The target is S100 calcium binding protein V2, from teleost fish.

Target sequence: MAQFSELEKAINTLVSQFHSASADNGPTLKTEEFKGLLSSELPNLVTGIGSEQGLSEILRKMGVADGEGISFKHFWNLIQSLATTQHSILGGQKGSKCSCILL

Starting nanobody, numbered sequentially along the chain: QVQLQESGGGLVQAGGSLRLSCAASGSIFSRSNGGWYRQAPGKEREFVATIGSYGSTKYADSVKGRFTISRDNAKNTVYLQMNSLKPEDTAVYYCAVRVYYVFYDPGYYYYWGQGTQVTVSS

Predicted starting complex, target first:
């Protein structure tokens, strides 16, 4: 039917929240729009973006070139990295503390 | 899904101010880009201002510095503060929200209010 599973709703939420951050209705986000998205929606998994250096480092790791708008593909690269890290903590824990993704 | 109700329009002298409000119903307001558009008689509807869900803004050049868009997510409301009004600002002002949906026919969907008249006399 038209009912969506929780996983399907999660995918829709990821895409819709990304696009909602754009003021200019374009397909990419400006750096400040993306910072707002991360700080509001992922404050516990993404840290260090309050500094220019930290934000620049995460953008570089996502594959965002200087002056390039942040695409959904860039955002998905970050989401994939966060999810992979969480999965690895569960599968690889040997009594050591695991760190969240650092920026 | 989303219903929009504008208020705050009216007649004002040139140089004056008005504040428009747009109350949104529905659970998706926090996932929406909000905006104001206007249409003068005999003209196409034109962009005035937009605000992203996390506060980023964009303005038409003709209103930059005079109008301020804001939003209150707790009240599901978008505002337009209009200062230093000119007769050229006379129009019906429409609130809009834009949502991106992934399922069925993916894309941007716009929801519009009924409009509120703003008349600026010289």

All structures and changes in binding described here are computed, not measured.

Once R31E+Y54N+F103V+Y104N is made, the binder is predicted to grip the target far more loosely than the starting design, the first template. No reliable pose emerges. In the template, binder Arg31 hydrogen-bonds to target Thr13, Tyr54 lies against target Ala21, Gly36, Leu37, Ser40 and Glu41, and Phe103 and Tyr104 cover target Phe4. Shrinking three aromatics and reversing a charge plausibly removes too much at once.

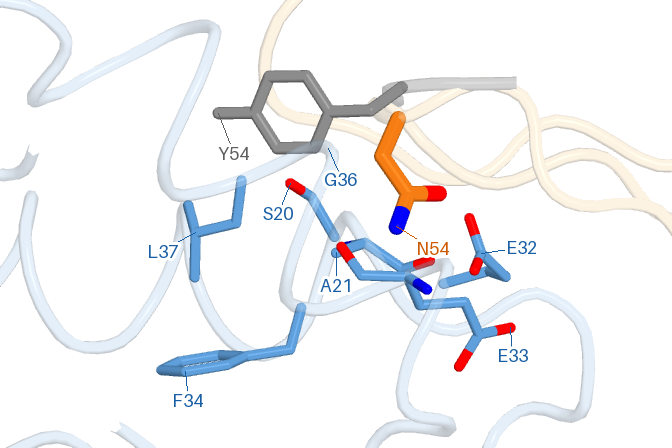
Y54N overlaid on the earlier pose near target Ala21, Glu33, Gly36 and Leu37, with the old side chain gray, the new one orange and target residues blue. Throughout, dashed lines are the polar contacts of just the one model drawn; only those that persist from model to model count as bonds in the text.

Following R31H+S53F+Y54H, the target is expected to be bound far worse than by the template, again without a dependable pose. Phenylalanine cannot make the side-chain hydrogen bonds that binder Ser53 offers target Ser20, and histidine may not reach target Gln17 and Glu41 as Tyr54 does.

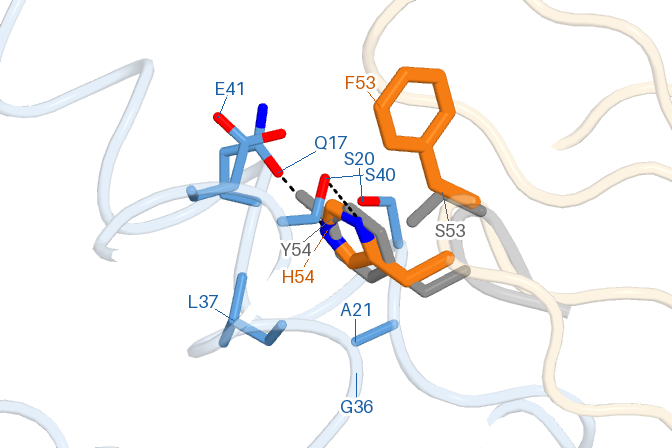
Y54H and S53F near target Gln17, Ser20, Leu37 and Glu41.

For R31H+K58L+V99N+Y108S, predicted binding is higher, and this candidate becomes the template. Binder His31 stays against target Thr13 but moves its hydrogen bond to target Ser16. Leu58 rests on target Asp24 as lysine did, position 99 still has no stable contact, and Ser108 gives up the tyrosine's hold on target His19. Elsewhere, binder Tyr100 gains packing on target Ser16 and Ser20, and binder Asn33 bonds to target Asn25, while three other hydrogen bonds disappear. No single swap can be credited.

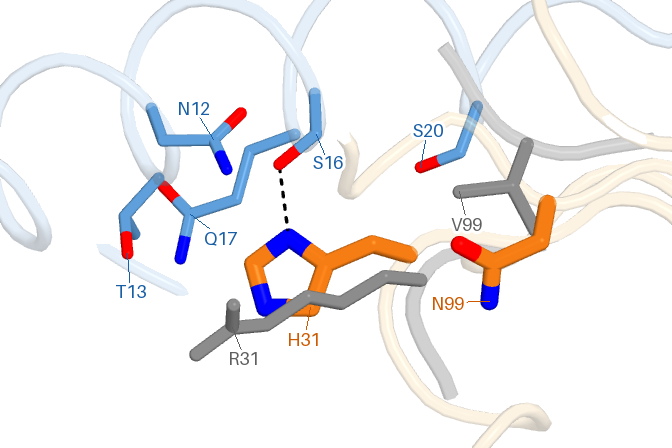
R31H and V99N with target Thr13, Ser16 and Gln17.

With R98K, modelled binding holds steady against the template, which is kept. Binder Arg98 packs against target Asn25, whereas lysine only grazes it, so that contact seems to tolerate some loosening.

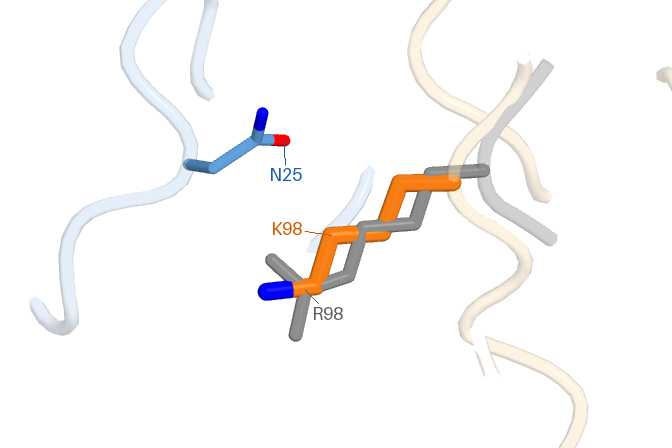
R98K beside target Asn25.

N33S+G52H+Y101G+F103Y is expected to impair binding severely, and the prediction settles on no clear pose. In the template, binder Asn33 bonds to the target's Ser22 backbone and Asn25, and Tyr101 lies along target Asn12, Thr13 and Ser16. Both are shortened, while Phe103 gains a hydroxyl. Binder Gly52 skims the target from Ser20 to Ala23, where a histidine may not fit.

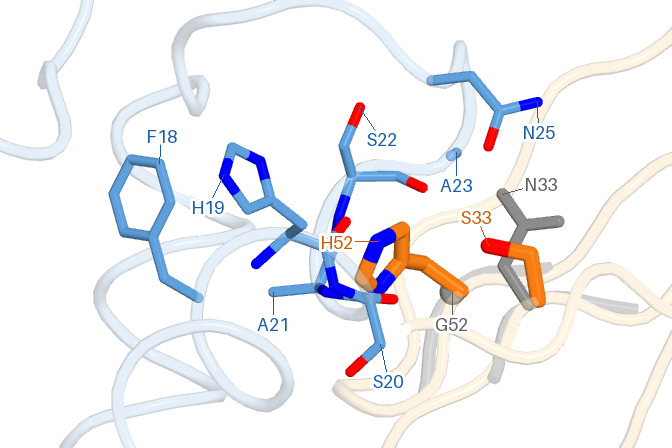
G52H and N33S overlaid on the earlier pose near target Ser20, Ser22, Ala23 and Asn25.

For S30L, the model expects binding to hold, and the swap is set aside. Neither serine nor leucine at this CDR1 position makes lasting contact with the target.

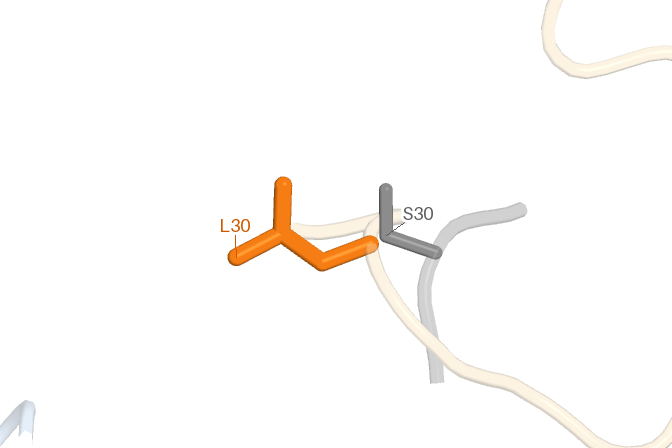
S30L, with no target residue close enough to draw.

Once L58Y is made, the binder should, by prediction, grip about as tightly as the template. The ring keeps leucine's contact with target Asp24 and adds target Ala23, but the extra surface brings no evident benefit, so Leu58 stays.

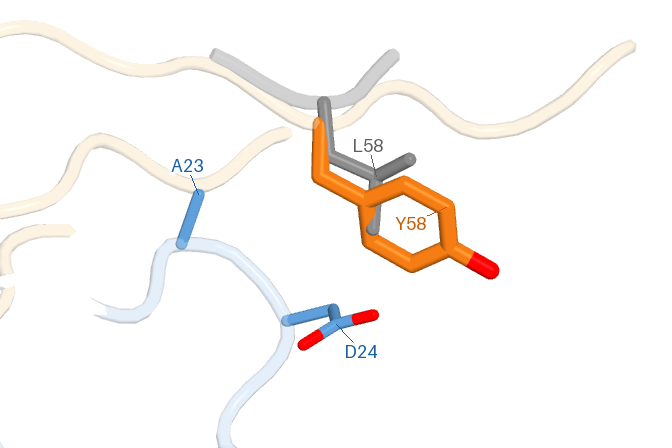
L58Y beside target Ala23 and Asp24.

Following L58Y+R98K, the target is predicted to be bound about as well as by the template. Each swap repeats its solo contacts, and binder Tyr101 also reaches target Met1. The pair is not carried forward.

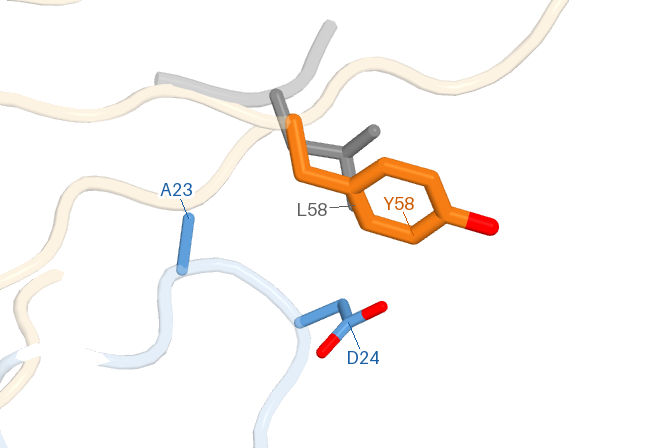
L58Y from the paired swap, beside target Ala23 and Asp24.

For G52E+Y54P+T57S+F103V, computed binding is much lower, with no trustworthy pose. Proline removes the binder's Tyr54 ring and constrains CDR2, glutamate puts bulk and charge into the close approach at Gly52, and valine offers target Phe4 less surface than Phe103 does. Any of these could be responsible. Binder Thr57 only brushes target Ala23 and seems a lesser suspect.

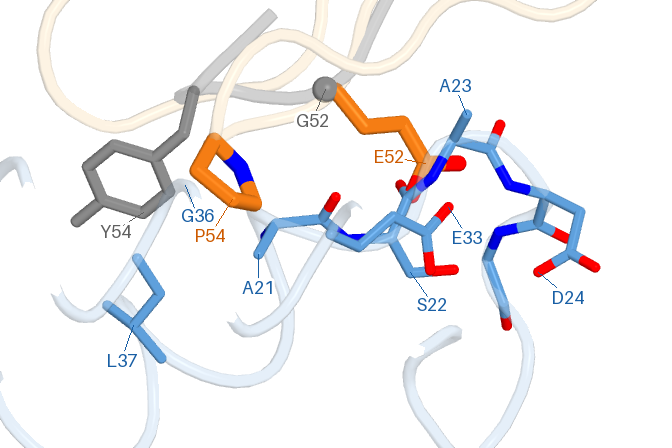
Y54P and G52E overlaid on the earlier pose near target Ala21, Ala23, Asp24 and Leu37.

With R98G+N99G, predicted binding deteriorates sharply against the template, and the pose becomes uncertain. Between them, binder Arg98 and Asn99 touch only target Asn25, a contact already loosened without penalty. Two adjacent glycines may instead leave CDR3 too flexible.

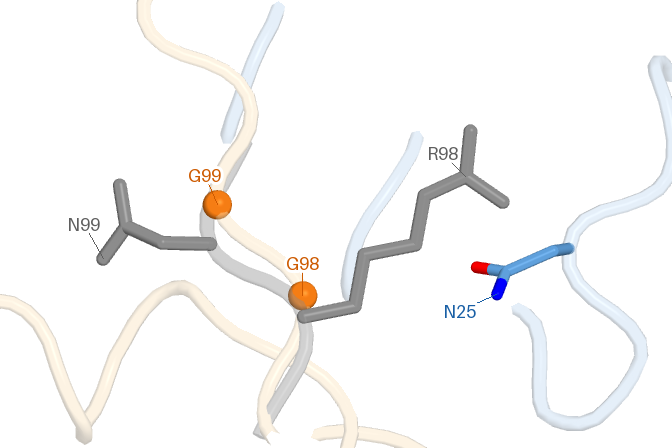
R98G and N99G near target Asn25.

F103L is predicted to improve binding, and it enters the template. Leucine keeps the ring's packing against target Phe4 and Asn12, and trades target Glu8 for Lys9. A smaller hydrophobic side chain appears to suit this patch, though the contacts hardly explain why it does better.

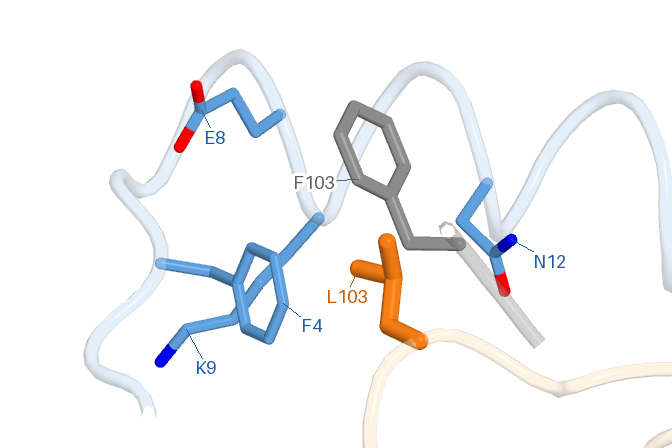
F103L among target Phe4, Glu8, Lys9 and Asn12.

For G34L+R98K+L103F, the model expects binding to rise, making this the template. Binder Phe103 resumes its earlier contacts, and Lys98 packs against target Asn25, as does binder Asn33. Binder Tyr104 leaves target Phe4. Leu34, like the glycine before it, has no steady target contact. It might support the binder's loops from within, but it is never tested alone.

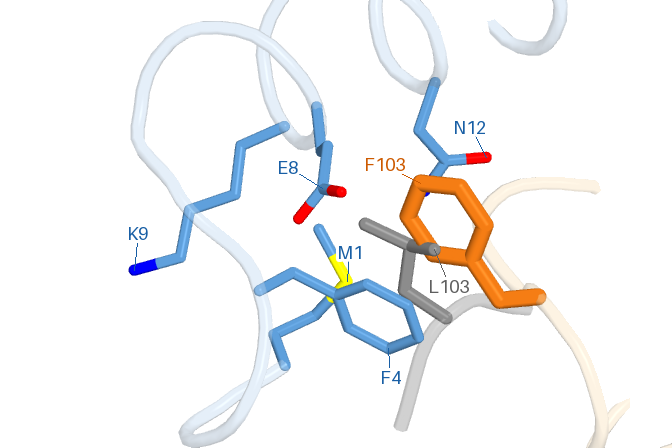
L103F among target Phe4, Glu8, Lys9 and Asn12.

Once S56D is made, the binder is expected to grip more loosely than the template. Binder Ser56 rests against target Glu33. Aspartate adds packing on target Ala23 and a salt bridge to target Lys30, but also puts a negative charge beside Glu33. That repulsion plausibly outweighs the gains, and serine stays.

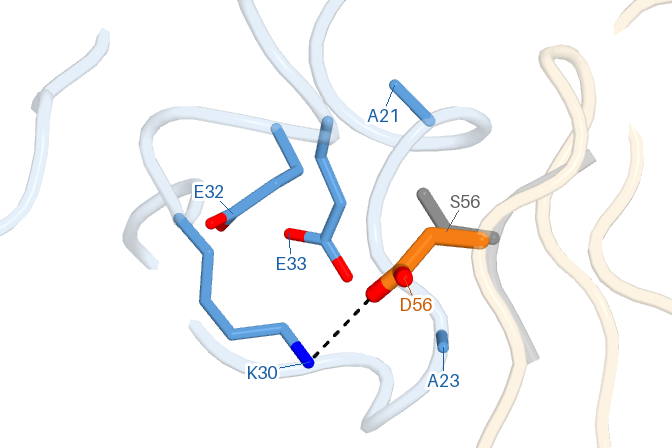
S56D near target Ala23, Lys30 and Glu33.

Following S32N+S53Y+L58K+F103K, the target is predicted to be bound far worse than by the template. Binder Lys103 loses all the ring's stable contacts, suggesting that a charge suits the patch around target Phe4 poorly. Tyr53 keeps the backbone-to-backbone bond with target Ser20 but drops serine's additional bond, while positions 32 and 58 keep their contacts. Binder His31 also shifts from target Thr13 and its bond with Ser16 toward Glu41, so the damage may have several sources.

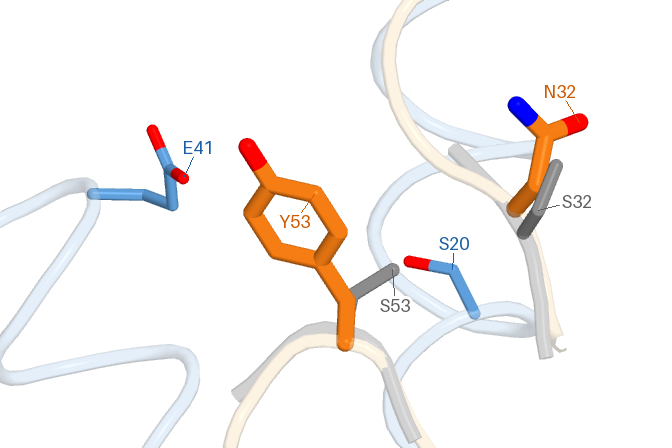
S53Y and S32N near target Ser20 and Glu41.

For L34V+K98R, modelled binding is lower, and the template stands. Binder Arg98 gains a hydrogen bond to target Asn25, and binder Ser56 one to target Glu33. However, binder His31 loses its packing on target Thr13 and its bond to Ser16, and binder Asn33 no longer packs on Asn25. Val34 has no stable target contact, so any effect it has is probably indirect, perhaps through the seating of CDR1.

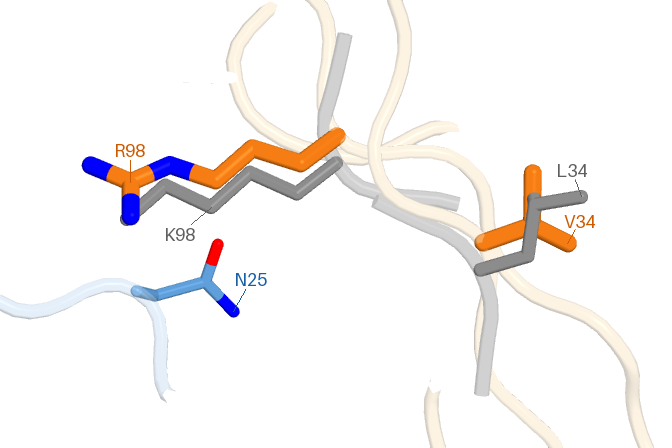
K98R and L34V near target Asn25.

With S30L+S53N, predicted binding improves over the template, and both swaps are kept. Binder Leu30 remains clear of the target. Asn53 retains the backbone bond and packing with target Ser20 but loses serine's additional hydrogen bond. S30L alone was neutral on an earlier template, yet S53N is never isolated, and the contacts do not explain the gain.

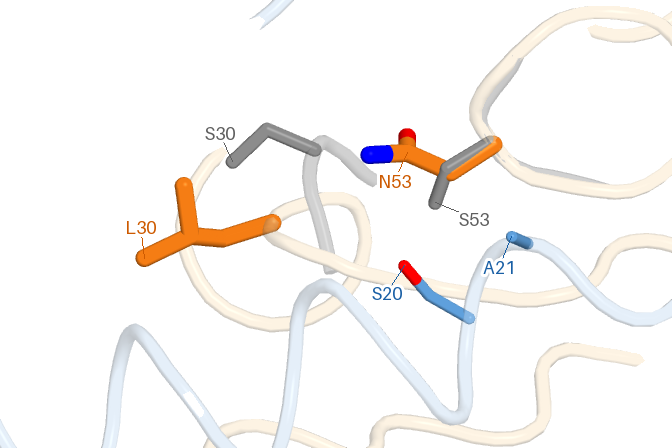
S53N and S30L near target Ser20 and Ala21.

N53S+L58D+K98R+N99V is predicted to impair binding greatly. Binder Ser53 and Arg98 recover hydrogen bonds to target Ser20 and Asn25, and Val99, like asparagine, has no steady contact. Asp58, however, brings a negative charge against target Asp24, and binder His31 loses target Thr13 and Ser16. Either could contribute, and the added hydrogen bonds do not compensate.

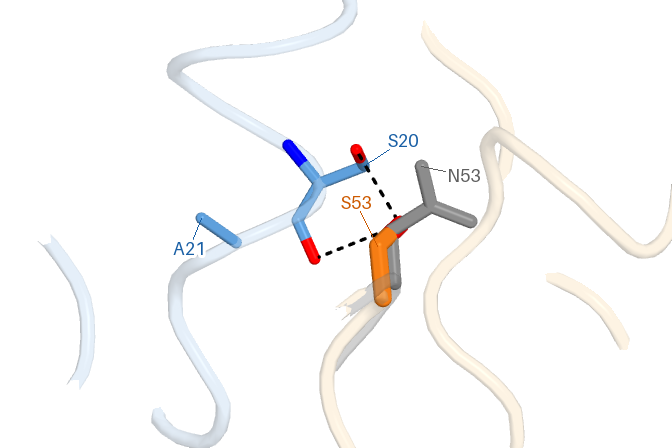
N53S beside target Ser20 and Ala21.

The best design overall is the template left by S30L+S53N. It differs from the start by S30L+R31H+G34L+S53N+K58L+R98K+V99N+Y108S and is predicted to bind far better, with a confidently modelled interface.

Final sequence: QVQLQESGGGLVQAGGSLRLSCAASGSIFLHSNLGWYRQAPGKEREFVATIGNYGSTLYADSVKGRFTISRDNAKNTVYLQMNSLKPEDTAVYYCAVKNYYVFYDPGSYYYWGQGTQVTVSS

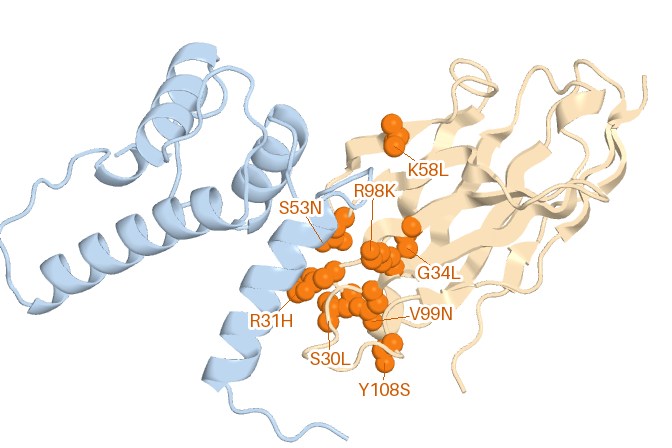
The final complex, with the target pale blue, the binder pale orange and side chains that differ from the start as orange spheres.

The predictions favor a binder that covers the target's helix from Asn12 to Ser20 and the loop after it. Binder His31 bonds to target Ser16, Tyr100 and Tyr101 lay their rings along that helix, and Asn33 and Thr50 offer small polar groups to the loop's backbone. Binder position 53 pairs its backbone with target Ser20, and serine or asparagine suits it. Tyr54 spans the target surface from Ala21 to Leu37 and Glu41, and every candidate replacing it fares badly, though always alongside other swaps. At binder position 103, hydrophobic leucine or phenylalanine is favored against target Phe4.

There is more freedom at binder position 58, which takes leucine or tyrosine, and at 98, which takes lysine or arginine. Leu34 is worth keeping despite its lack of target contact. The predictions discourage an acid at binder position 56 and, less certainly because the swaps come in groups, an acid at 58, a charge at 103, bulk at 52 or 53, and paired glycines at 98 and 99. Extra hydrogen bonds or a salt bridge do not by themselves promise tighter predicted binding.